Interviewer: The target is a carrier domain-containing protein from Actinomycetes.

Target sequence: MPQHDTRPEPDHQRVEDTVLDLLAEILYVERDTVRSDTEFTAQGLDSILAVEYLAQVHEALGVKVTLEELHDLGTPGALAARVRQAPAGTGAGHGPHREGREGAV

Starting binder: SKEREKFYEFLEKEFREMTKDRKEPEVSFDDMIEVAKRNNVDVDEEKLRELYIVRAEYRGLEDKNVPIGEEDFLAIMYIYFRRQGLIEEILRR

Modelled complex:
Amino acid sequence: MPQHDTRPEPDHQRVEDTVLDLLAEILYVERDTVRSDTEFTAQGLDSILAVEYLAQVHEALGVKVTLEELHDLGTPGALAARVRQAPAGTGAGHGPHREGREGAV
Amino acid sequence: SKEREKFYEFLEKEFREMTKDRKEPEVSFDDMIEVAKRNNVDVDEEKLRELYIVRAEYRGLEDKNVPIGEEDFLAIMYIYFRRQGLIEEILRR
């Protein structure tokens, strides 16, 4: 698909696409079977795969999301929203966690 | 899912055997390589290290050789073996 727009895609679209792409890859399913509005556990993400999934999200998007946060967020759509609210960070684990704005170094 | 759970049992056994005499139930990257070698003659060490490094960075570990616990071991090794296409073959043996 050629780049139709000379401007970058909006960040929310790219984040959601990445979150879903990684989920499909981690679950080893076709991309069109993962849904942003369905709970991770209902789509087959167990706690073991969730560990790797979140590490891959951190690698790709620079935001560290904990297993506890993932459980509370529940769905890929909510995760994408959470990632968009984080500062664009490094892969070094600086400040994806939002408690008190730590990690803005 | 049933295949994945059976493979976790395989990995849990490997982890338990490696760590039964250790003070801490942890394994090194070299331990992960050994598990891969025992179950895949042509080990892609670079791919396994990439998985380990991504996980270590996620945990904020400064040393890329810090031993890992069972949960991390299962996640890394399951993904590695799955990407190599070896899950079914290992479970049949």

Designer: All structures and effects here are computed, not measured, with each effect coming from a comparison of predicted interfaces.

Interviewer: The first candidate has E46K and R55W, in binder helix 3. E46 has no steady target contact, while R55 rests against target V51. What happens?

Designer: It is expected to be a far weaker binder, so both mutations are dropped. No reliable pose emerges, leaving the charge reversal and the bulky ring both under suspicion.

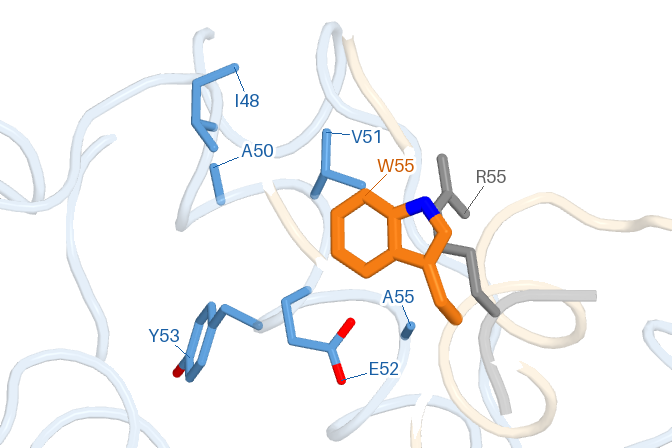
R55W near target I48, V51 and A55, with the old side chain gray, the new one orange and target residues blue. These views use one predicted model apiece and draw its polar contacts as dashes; some don't hold up in repeat predictions, and the text doesn't count them.

Interviewer: What about R55W with D21N and A75G? Loop residue D21 has no steady contact, and A75 in helix 4 grazes target I48.

Designer: This ranks higher and becomes the best design so far. The pose shifts: W55 lies against target I48 and V51, and binder Y58 gains a hydrogen bond to target L54's backbone. Tryptophan plausibly suits that hydrophobic patch, and glycine may make room, though neither is tested alone.

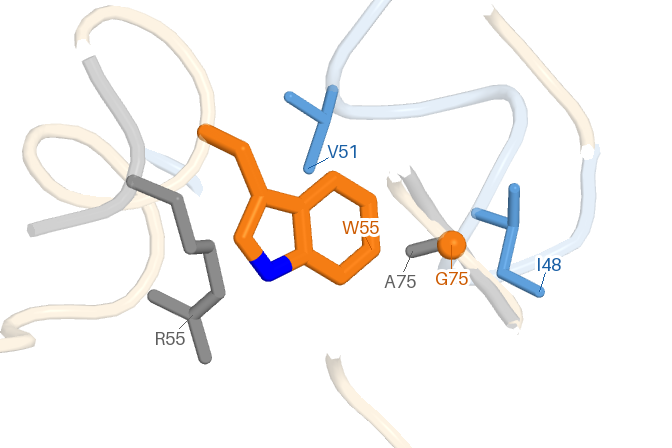
R55W and A75G beside target I48 and V51.

Interviewer: Next are F10L and Y58A. F10 in helix 1 makes no steady contact. Y58 in helix 3 has that hydrogen bond and leans on target V51, L54 and A55.

Designer: The predicted effect is strongly negative, with no dependable pose. Alanine supplies neither the ring nor the hydroxyl, a likely cause, though F10L may contribute.

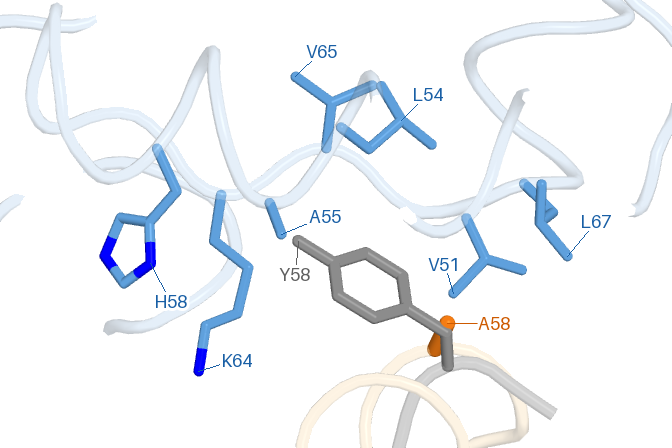
Y58A near target V51, L54 and A55.

Interviewer: And Y8M with G75M? Y8 in helix 1 hydrogen-bonds to target D46 and touches I48, which binder G75 only brushes.

Designer: The modelled interaction gets much weaker, and the binder's placement is uncertain. Methionine cannot replace tyrosine's hydrogen bond, and at position 75 it may crowd the interface.

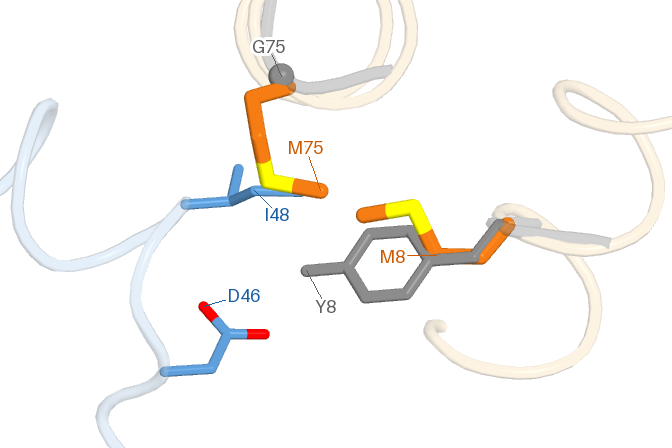
Y8M and G75M near target D46 and I48.

Interviewer: How about M18R in helix 1 and E88A in helix 5? Neither original residue steadily contacts the target.

Designer: They are expected to help, and both enter the best design so far. Neither gains a contact, but the pose moves. Binder V54 now meets target A55 and E59, while W55 loses its packing on target I48 and V51. The contacts don't explain the gain.

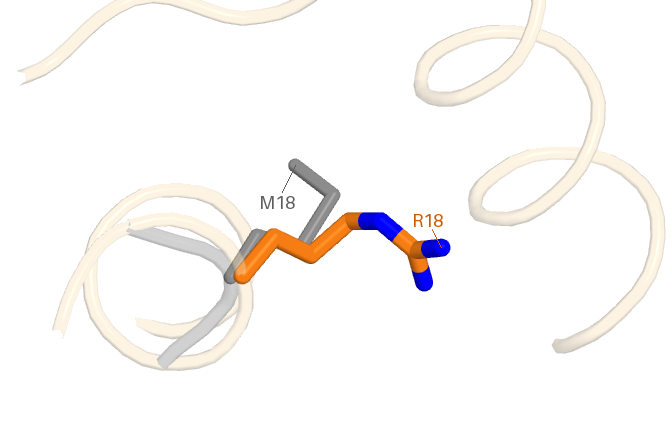
M18R, with no target residue close enough to draw.

Interviewer: Now F7A, Y58A and E62P. Binder F7 and E62 lack steady contacts. Y58 now nestles against target L54, A55, H58 and K64, hydrogen-bonding with K64 and V65's backbone.

Designer: That candidate ranks far lower and has no convincing pose. Losing the tyrosine is again plausible as the cause, although F7A or the proline could disturb the binder's fold.

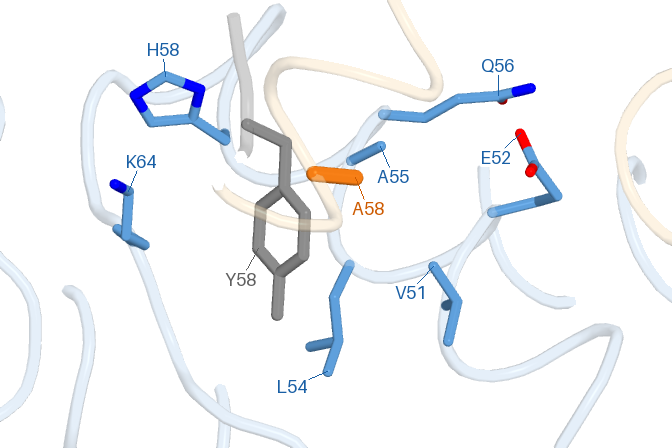
Y58A near target L54, A55, H58 and K64.

Interviewer: Suppose Y58A comes with A56L and L61I, at nearby binder positions without steady contacts?

Designer: It is expected to hurt badly, again leaving no reliable pose. Y58A is the common thread across different partners, which strengthens the case for tyrosine without isolating it.

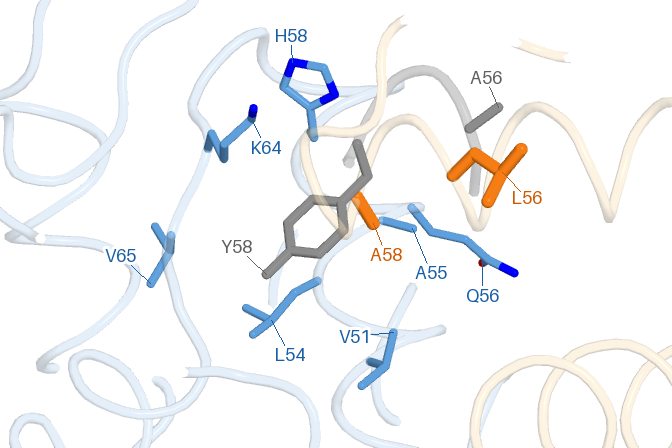
Y58A and A56L near target L54, A55, H58 and K64.

Interviewer: What of R4V and I76R? R4 in helix 1 forms a salt bridge with target D46, hydrogen-bonds to G44's backbone and touches L49. I76 in helix 4 skims target E52.

Designer: The modelled interaction weakens sharply, with no settled pose. Valine lacks the charge and reach for R4's bonds, which may outweigh any attraction between the new arginine and target E52.

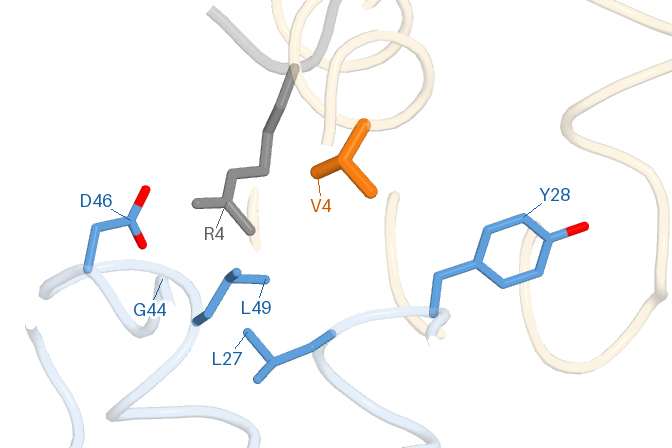
R4V near target G44, D46 and L49.

Interviewer: Then R59H with I76H? R59 in helix 3 only brushes target V51 and K64, as I76 does E52.

Designer: The predicted effect is positive, making this the best design so far. H59 stays marginal, but H76 hydrogen-bonds with target E52, including through a backbone contact. A polar ring probably suits that carboxylate better than isoleucine, though the pair shares the credit.

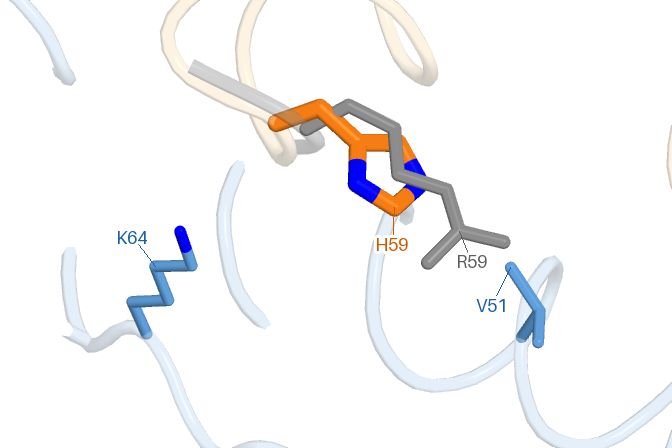
R59H beside target V51 and K64.

Interviewer: What do E57D and Y58W do? Binder E57 grazes target H58, and Y58 still occupies its site between target L54 and K64.

Designer: They yield what is expected to be a much weaker binder, without a trustworthy pose. Being aromatic may not suffice: tryptophan is larger and lacks the hydroxyl. E57D could also matter.

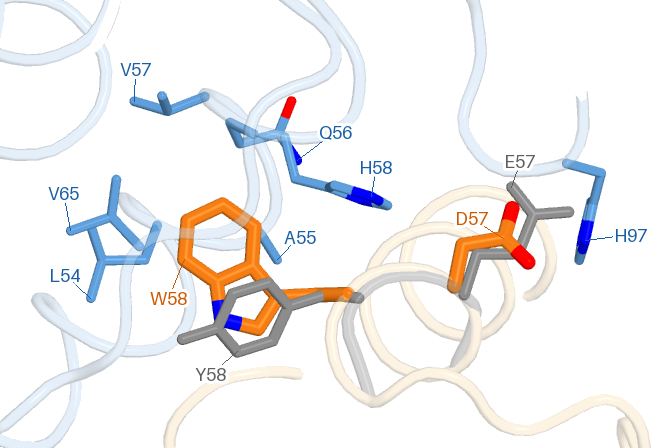
Y58W and E57D near target L54, A55, H58 and V65.

Interviewer: Consider R4H, Y8L and R82K. R4 and Y8 both bond to target D46. R82 in helix 4 hydrogen-bonds to the backbone of target E25 and I26, forms a salt bridge with E25 and rests on Y28.

Designer: This ranks far lower, and no pose is convincing. Histidine is shorter and mostly neutral, leucine has no hydroxyl, and lysine offers fewer hydrogen-bond donors than arginine. Any of these could be responsible.

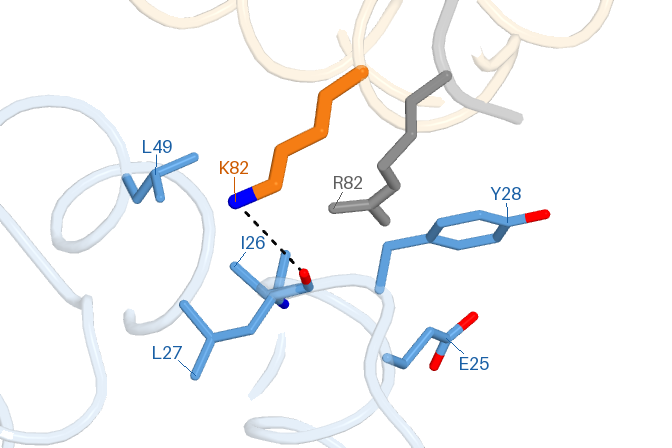
R82K near target E25, I26 and Y28.

Interviewer: What if R4 stays, and R82K is paired with Y8A, at the position touching target D46 and I48?

Designer: The predicted effect is still heavily negative, with the placement unresolved. Keeping R4 and a positive charge at 82 is not enough, perhaps because the tyrosine or arginine's forked tip is needed.

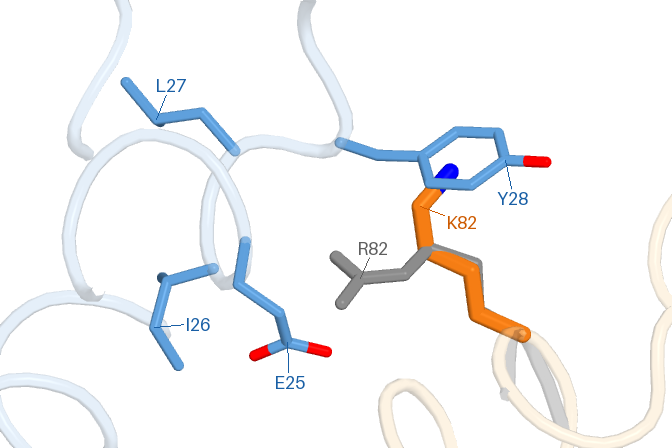
R82K beside target E25, I26, L27 and Y28.

Interviewer: And Y8G with G60R? Y8 holds those same contacts, while G60, in a binder loop, just reaches target E102.

Designer: The modelled interaction becomes far weaker, lacking a dependable pose even with R82 intact. Glycine removes the tyrosine's side chain and may loosen helix 1, though the loop could also miss its own glycine.

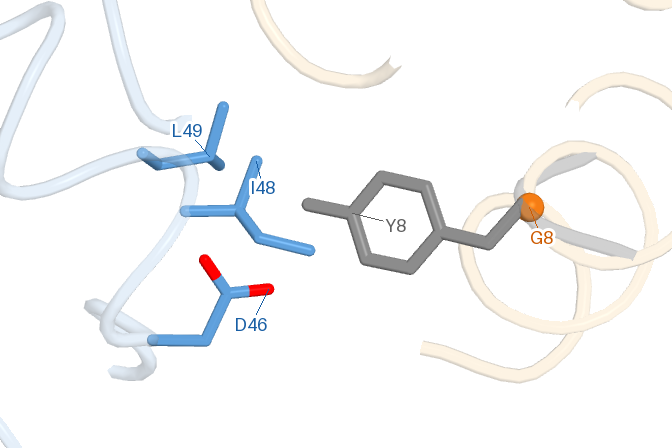
Y8G near target D46, I48 and L49.

Interviewer: How do V54Y, Y58E and D72Y fare? V54 in helix 3 sits against target A55, Q56 and E59, beside Y58's site. D72 in helix 4 lightly touches target V51 and E52.

Designer: They are expected to hurt severely, and no clear pose forms. Glutamate probably suits the partly hydrophobic site at 58 poorly, and the new tyrosines may be too bulky.

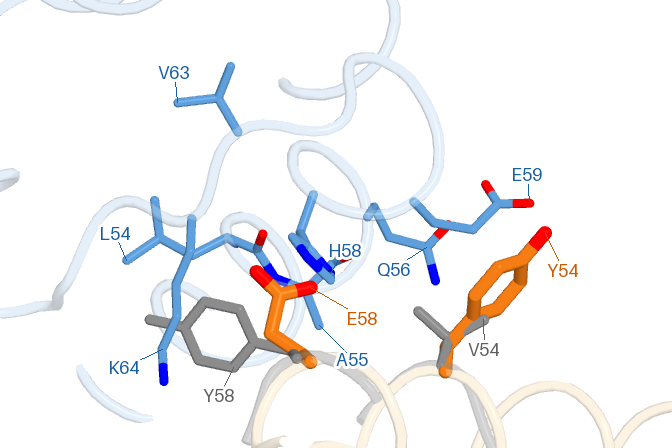
Y58E and V54Y near target A55, H58, E59 and K64.

Interviewer: What about V54A, E57D and R82W? V54 lies on the target helix around A55, E57 grazes target H58, and R82 bonds to target E25 and I26.

Designer: It ranks lower, though less drastically, and is set aside. In a shifted pose, A54 only brushes its target neighbours and D57 stays marginal. W82 lies against target L27 and Y28 without arginine's bonds, and binder R83 loses its salt bridge to target E25. The added packing apparently cannot repay these losses.

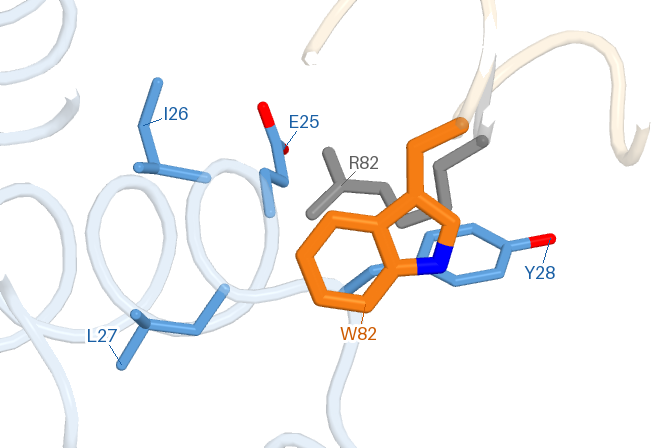
R82W beside target E25, I26, L27 and Y28.

Interviewer: And L51Y, D72E and I79A? L51 in helix 3 skims target E52 and Q56, D72 skims target V51 and E52, and I79 in helix 4 presses on target L49 and E52.

Designer: That is expected to be a far weaker binder, with no reliable pose. Alanine may leave a gap over target L49, although the larger residues at 51 and 72 could also interfere.

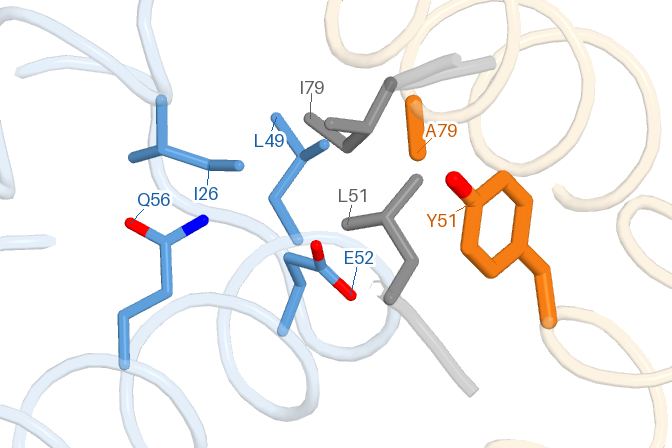
I79A and L51Y near target L49, E52 and Q56.

Interviewer: Which design is best overall?

Designer: The one carrying M18R, D21N, R55W, R59H, A75G, I76H and E88A. It ranks far higher than the start, with a confidently predicted interface.

Final sequence: SKEREKFYEFLEKEFRERTKNRKEPEVSFDDMIEVAKRNNVDVDEEKLRELYIVWAEYHGLEDKNVPIGEEDFLGHMYIYFRRQGLIAEILRR

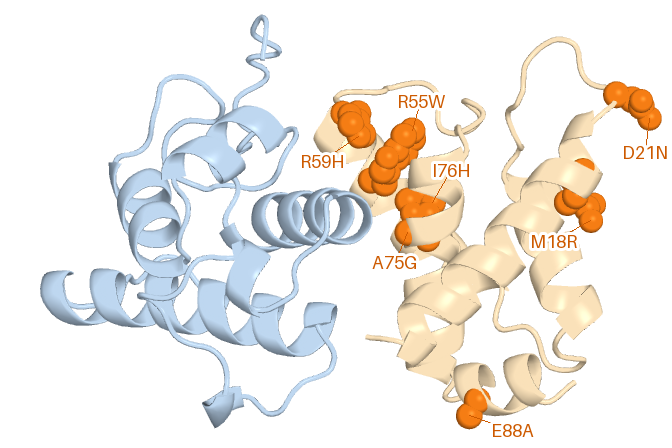
The whole final complex, with the target pale blue, the binder pale orange and mutated side chains as orange spheres.

Interviewer: So what does this target want from a binder?

Designer: The predictions favor hydrophobic packing bordered by polar bonds. Binder L74, Y78 and I79 cover target I48 and L49, while V54 fits against target A55. Tyrosine at 58 combines packing around target L54 and H58 with backbone hydrogen bonding. The target's acids need partners: R4 and Y8 for D46, R82 and R83 for E25, and H76 for E52.

Since the mutations come in groups, individual roles remain inferences. Still, the predictions favor keeping both tyrosines at 8 and 58 and both arginines at 4 and 82, and avoiding smaller residues at 54 and 79 or look-alike swaps such as Y58W and R82K.